# Side-chain replacements in a minibinder against a Bacillus ArsR-type protein

Target, an ArsR-type helix-turn-helix domain protein from Bacillus: MTNVFYMELNDLNHELERSAEILRVLAHPVRLQIVHQLVRKQTLNVTELQQILTLPQSTVSQHLHKMRNHKVLSHERKGTEVFYRVDDKQVKQALYVLMG

Starting design, a minibinder of 79 residues: MSKEQIKKLLRAFIKYQKKMIKRLQKVKARIEAYLEELEKNGASEEEIEEVKKLLAMAKRMLKEASEDLGALKEMLAAV

In silico complex, binder last:
Amino acid sequence: MTNVFYMELNDLNHELERSAEILRVLAHPVRLQIVHQLVRKQTLNVTELQQILTLPQSTVSQHLHKMRNHKVLSHERKGTEVFYRVDDKQVKQALYVLMG
Amino acid sequence: MSKEQIKKLLRAFIKYQKKMIKRLQKVKARIEAYLEELEKNGASEEEIEEVKKLLAMAKRMLKEASEDLGALKEMLAAV
Repeated sequence: MTNVFYMELNDLNHELERSAEILRVLAHPVRLQIVHQLVRKQTLNVTELQQILTLPQSTVSQHLHKMRNHKVLSHERKGTEVFYRVDDKQVKQALYVLMG
Repeated sequence: MSKEQIKKLLRAFIKYQKKMIKRLQKVKARIEAYLEELEKNGASEEEIEEVKKLLAMAKRMLKEASEDLGALKEMLAAV
């Protein structure tokens, strides 16, 4: 019985911590705009995000780095370019409401 | 981002948090019932202490989750 309870509490704790982490990362105007664009366009590189948002490369890169570190975004290298996307299921679920 | 989109996002997180609190309350209640049964049946002090640690963990998690829910509601009100 105690092992079952321990496993249930750990699973709940993980879900709560991840939800709070996702919110903290998304609670920034620039990062919310980045995510909004990626949800709509699926994948974008730094140059494309720079142009869409009209922001300096250093600003966009700094936010992309933070979002990647928290696994809100994934990245893939295609040749000399790095492209970003949203892959995490919990992040996708949270962002679905933004597609309205 | 529009105010309405921010509100929708916050409402989604609030709904999820409430669901998690409800699940945690159910686990806590099951732990309480199990502890009561162990004490009634004269289980070992070691077994009772182990379950008491789980109950304390559930109580701490509920406190933190409730505080986070409050913070989410404050954020929604401030939009």

The site ran along the target's N-terminal helical stretch, where Phe5, Leu9, Leu12, Leu16 and Leu23 formed a hydrophobic strip bordered by Glu8 and Glu15. The binder laid two helices against this strip, and its N-terminal end reached target Leu32, His36, Val97 and Leu98.

All structures and effects on binding described here were computed by a predictive model, not measured. Each mutant was compared with the parent, the best design up to that point.

## Ala58 to Tyr

The replacement of Ala58 to Tyr, in the binder's second helix, greatly reduced predicted binding. The alanine had rested against target Leu9. The tyrosine hydrogen-bonded to that residue's backbone, but the binder shifted, and its Phe13 lost contact with target Ile22 and Ala94. The ring probably needed more room than the original arrangement allowed. The starting design remained the parent.

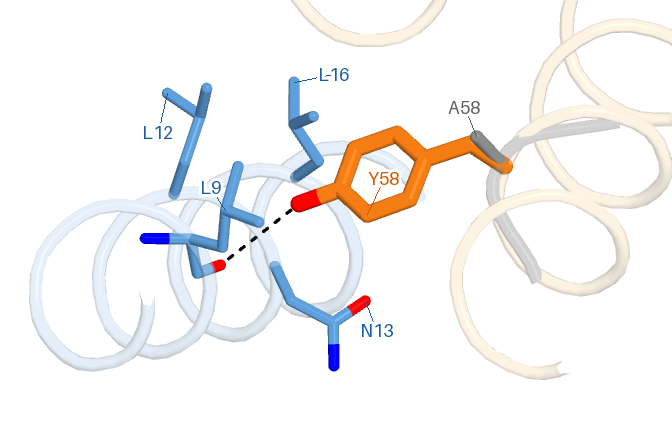
Ala58 to Tyr near target Leu9, Leu12, Asn13 and Leu16, with the old binder laid onto the new pose, the old side chain gray, the new one orange and target residues blue. In every panel, a dashed line is a polar contact in that particular model; a bond that most other predictions lack is treated as absent in the text.

## Arg30 to Lys

Changing Arg30 to Lys in the binder's first helix left predicted binding essentially unchanged. The arginine had lain against target Phe5 and formed a salt bridge with target Glu8. Lysine preserved the packing but, despite its positive charge, not the bridge, which suggested that the ion pair contributed little. Arg30 was retained.

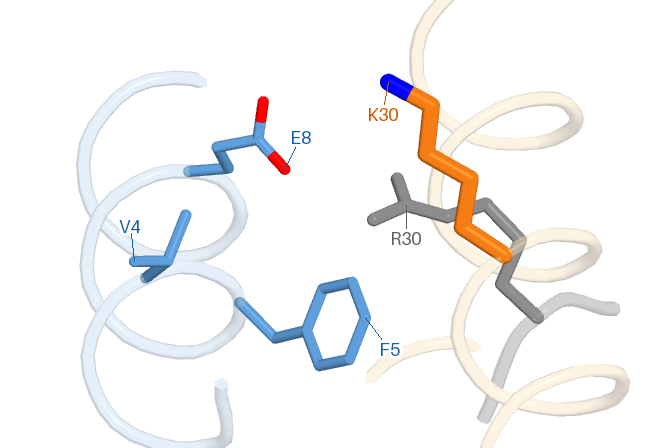
Arg30 to Lys beside target Val4, Phe5 and Glu8.

## Val51 to His

The Val51 to His mutant ranked about level with the parent. Valine, in the binder's second helix, had only grazed target Thr2, whereas histidine hydrogen-bonded to target Asn3 and met the Phe5 ring. These gains may have been offset nearby, where binder Tyr34 and Leu54 lost contact with target Met1 and Thr2, respectively. The replacement was not kept.

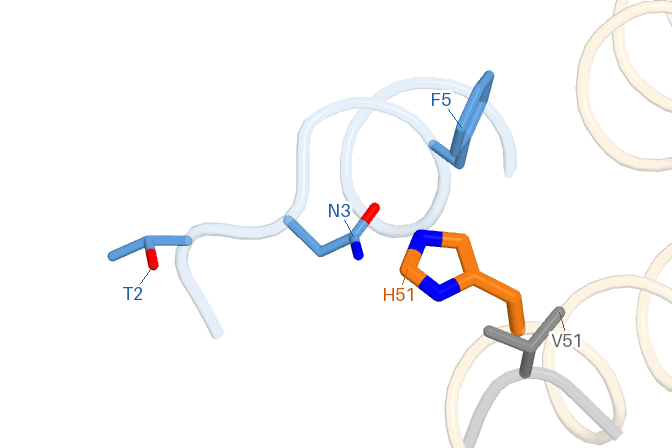
Val51 to His with target Thr2, Asn3 and Phe5.

## Arg30 to Gln

With binder Arg30 changed to Gln, predicted binding was about the same. The neutral glutamine could not form the salt bridge to target Glu8, but it still lay against target Phe5. Arginine, lysine and glutamine all have methylene groups that can cover an aromatic ring, and this shared feature seemed more relevant than charge. The parent was unaltered.

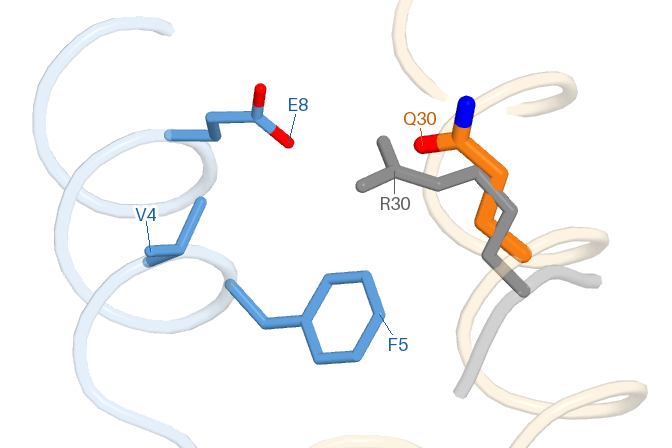
Arg30 to Gln beside target Val4, Phe5 and Glu8.

## Leu9 to Ala

Shortening binder Leu9 to Ala, in the first helix, had no appreciable effect on predicted binding. The leucine had made only glancing contact with target Leu32, Ala94 and Val97, and the alanine sat just as loosely by Ala94, Leu95 and Leu98. There was apparently little packing to lose. The leucine stayed.

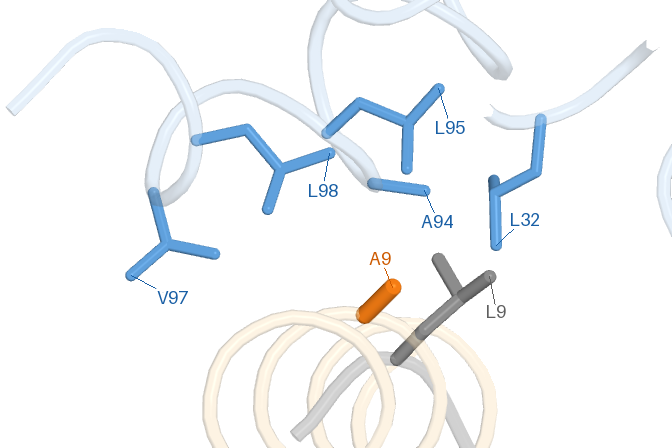
Leu9 to Ala among target Leu32, Ala94, Leu95, Val97 and Leu98.

## Leu24 to Tyr

The Leu24 to Tyr mutant ranked lower than the parent. From the binder's first helix, the leucine had touched target Leu12. Tyrosine extended this contact to target Leu9 and Leu16 and hydrogen-bonded to the backbone of Asn13. However, binder Met61 lost its contact with target Leu12, and binder Val27 with target Glu8. The larger ring may have made its contacts at its neighbours' expense, and it was not adopted.

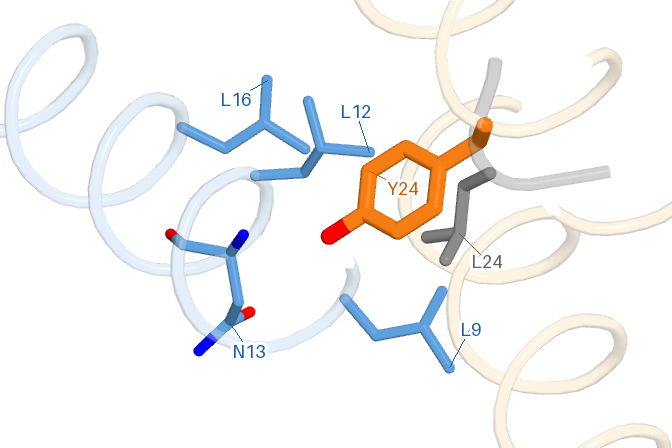
Leu24 to Tyr against target Leu9, Leu12, Asn13 and Leu16.

## Leu10 to Phe

Replacement of Leu10 to Phe, in the binder's first helix, improved predicted binding. Leucine had scarcely reached target Leu23, whereas phenylalanine packed against it. The longer, flat side chain probably filled an underused hydrophobic space, enough to outweigh the loss of contact between binder Met20 and target Leu12. This mutant became the parent.

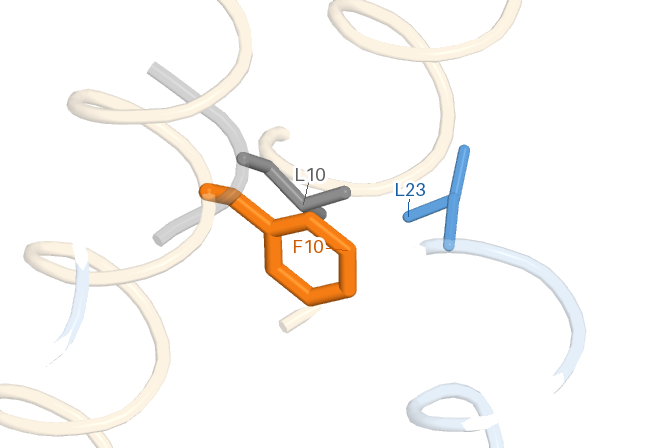
Leu10 to Phe next to target Leu23.

## Ala58 to Lys

Predicted binding fell sharply when binder Ala58 was changed to Lys. The alanine's contact with target Leu9 gave way to packing and a hydrogen bond with target Asn13. The binder moved on the target, and its Met1 parted from target Leu32 and Leu98. Although flexible, lysine apparently fitted this space no more readily than tyrosine had. Ala58 was retained.

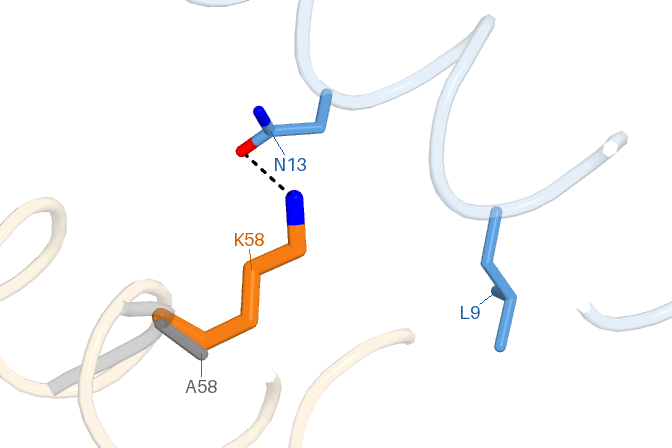
Ala58 to Lys near target Leu9 and Asn13, with the old binder laid onto the new pose.

## Met61 to Val

The Met61 to Val mutant ranked alongside the parent. Methionine, in the binder's second helix, had spanned target Leu9, Leu12 and Asn13, while the shorter valine reached only Asn13. Contacts changed elsewhere too, with binder Ile6 meeting target Leu32 and binder Arg23 losing its salt bridge to target Glu15. A smaller nonpolar residue thus seemed tolerable here, but it offered no advantage and was not kept.

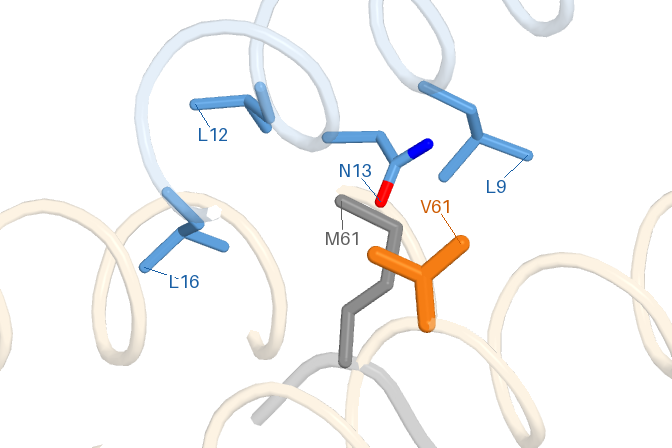
Met61 to Val facing target Leu9, Leu12, Asn13 and Leu16.

## Met1 to Gln

Changing binder Met1 to Gln made little difference to predicted binding. The methionine, in the loop at the start of the chain, had rested on target Leu32, His36 and Leu98, whereas glutamine found no stable partner. Binder Ile6 gained contact with target Pro29, and binder Leu9 with target Leu23 and Leu26, which may have compensated. The parent kept its methionine.

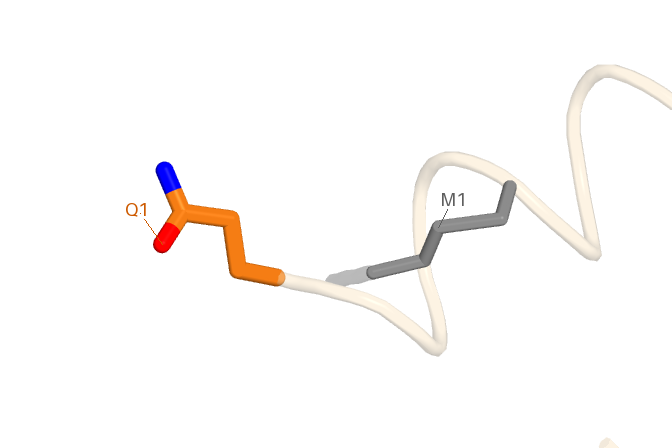
Met1 to Gln, with the old binder laid onto the new pose and no target residue near enough to be drawn.

## Met61 to Arg

Predicted binding was reduced by the replacement of binder Met61 to Arg. Arginine touched target Asn13 but gave up the methionine's contacts with target Leu9 and Leu12. Valine had lost the same contacts without penalty, so their loss alone was an insufficient explanation. More likely, a bulky charged group was poorly accommodated beside the leucine strip. Binder Ala65 also drew away from target Leu16. Met61 was retained.

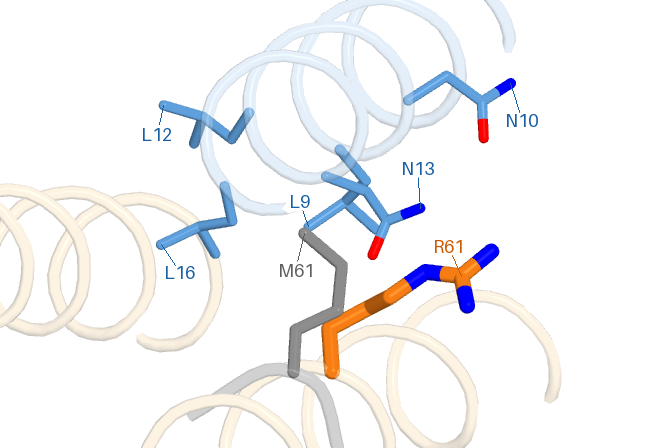
Met61 to Arg with target Leu9, Asn10, Leu12, Asn13 and Leu16.

## Ile31 to Thr

The Ile31 to Thr mutant ranked below the parent. Isoleucine, in the binder's first helix, had packed against both target Phe5 and Leu9, whereas threonine merely brushed Phe5. Threonine is also β-branched, but it is smaller and carries a hydroxyl, so it probably covered this hydrophobic patch less well. The isoleucine stayed.

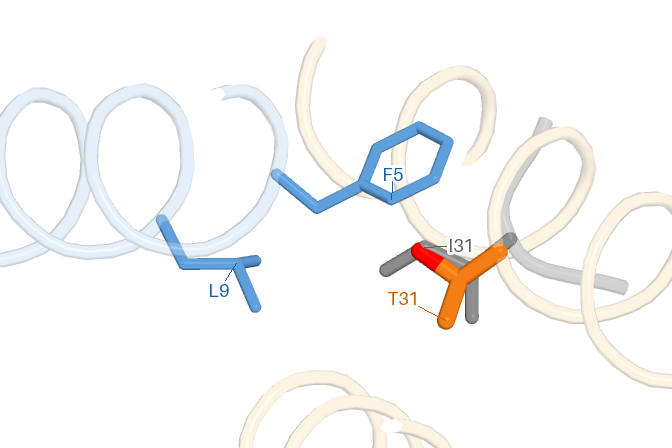
Ile31 to Thr beside target Phe5 and Leu9.

## Lys8 to Glu

Reversing a charge in the binder's first helix, Lys8 to Glu, left predicted binding about where it was. Lysine had lightly touched target Val97 in this parent, and glutamate lay more closely against it, while a hydrogen bond from binder Gln5 to target His36 disappeared. Neither residue formed a salt bridge with the target, which may explain the indifference to charge. Lys8 was kept.

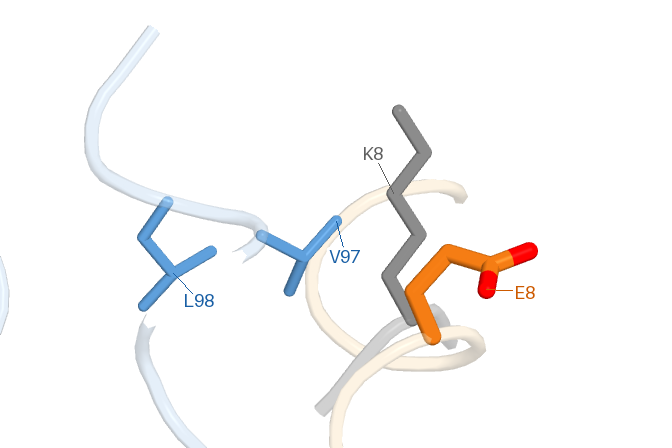
Lys8 to Glu near target Val97 and Leu98.

## Ala58 to Phe

The mutant carrying binder Ala58 to Phe ranked far lower than the parent. Where alanine had fitted against target Leu9, the ring only skimmed target Leu9, Leu12 and Leu16, and the binder was displaced. Because a purely hydrophobic residue had the same effect as tyrosine and lysine, size was the likeliest common cause. The parent was unchanged.

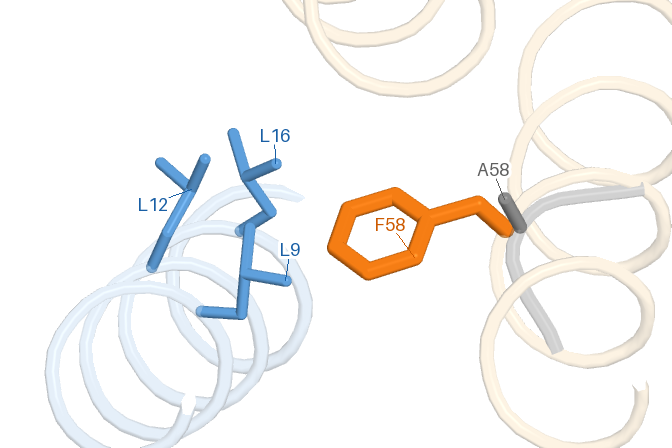
Ala58 to Phe near target Leu9, Leu12 and Leu16, with the old binder laid onto the new pose.

## Leu72 to Met

Predicted binding improved on changing Leu72 to Met, in the binder's second helix. Leucine had contacted target Leu23, and methionine reached both Leu23 and Ala20, probably because its unbranched chain could extend farther along the surface. Binder Ile6, Leu9 and Phe10 also gained contacts with target Leu32, Leu98 and Ala27, respectively, although the Gln5 hydrogen bond and the Arg23 salt bridge to the target were lost. This mutant, still carrying Phe10, became the parent.

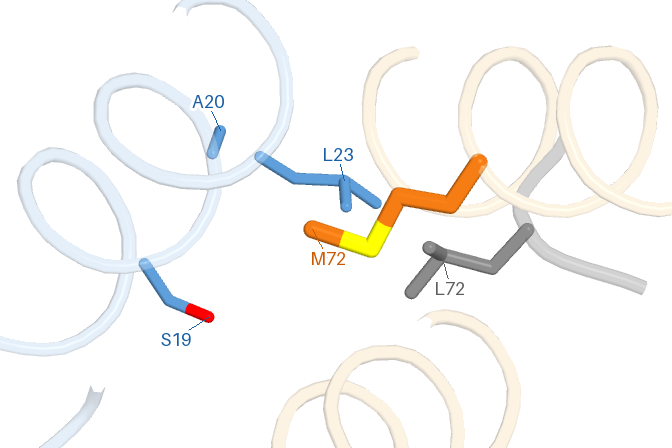
Leu72 to Met with target Ser19, Ala20 and Leu23.

## Ile31 to Lys

Replacement of binder Ile31 to Lys reduced predicted binding. Lysine kept the contact with target Phe5 but, like threonine, lost the one with target Leu9. Neighbouring contacts also went, as binder Val27 left target Leu9 and binder Arg30 and Tyr34 left Phe5. The position appeared to need a branched hydrocarbon that could bridge both target residues. Ile31 was retained.

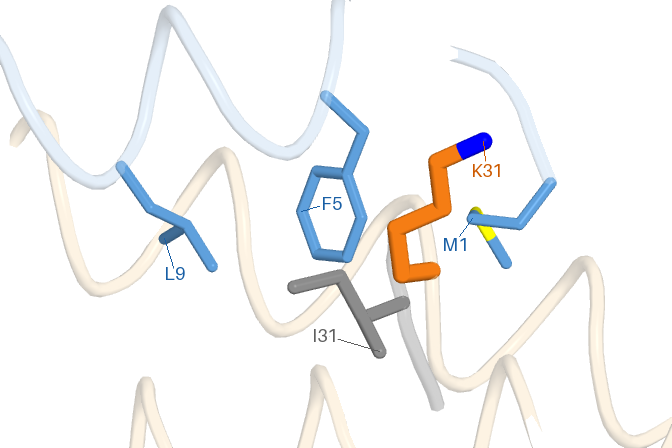
Ile31 to Lys beside target Met1, Phe5 and Leu9.

## The final design

The best design combined Leu10 to Phe with Leu72 to Met. It ranked far higher than the starting design, and its interface was predicted with confidence.

Final sequence: MSKEQIKKLFRAFIKYQKKMIKRLQKVKARIEAYLEELEKNGASEEEIEEVKKLLAMAKRMLKEASEDLGAMKEMLAAV

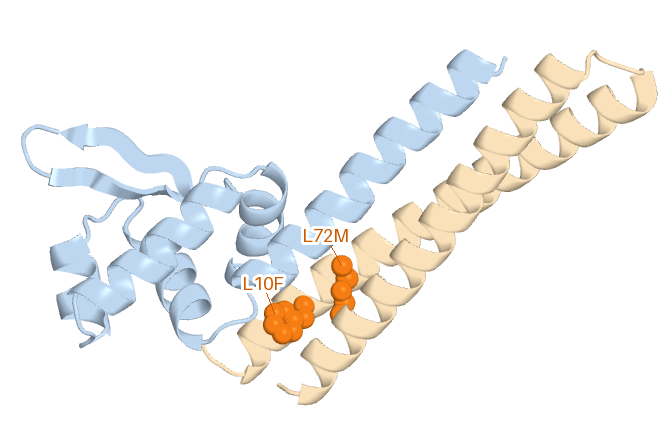
The final complex, with the target pale blue, the binder pale orange and the side chains changed by Leu10 to Phe and Leu72 to Met shown as orange spheres.

## What the target asks of a binder

The predictions favored a close-fitting nonpolar surface along the target's hydrophobic strip. Around target Leu23, they preferred an aromatic ring at binder position 10 and a long, flexible hydrophobic chain at 72, alongside binder Phe13. Toward the other end, they favored isoleucine at binder position 31, between target Phe5 and Leu9, and a residue as small as alanine at 58, facing target Leu9. In between, leucine suited binder position 24, and either methionine or valine suited 61. Binder Tyr16, Met20, Val27, Tyr34 and Leu54 also lined the interface, but their requirements were not tested.

Binder positions 1, 8, 9, 30 and 51 tolerated the replacements tried, and the salt bridge to target Glu8 appeared dispensable. An added hydrogen bond did not by itself improve predicted binding. The features to avoid, according to the predictions, were tyrosine at binder position 24, arginine at 61, polar or charged residues at 31 and, above all, a large side chain at 58.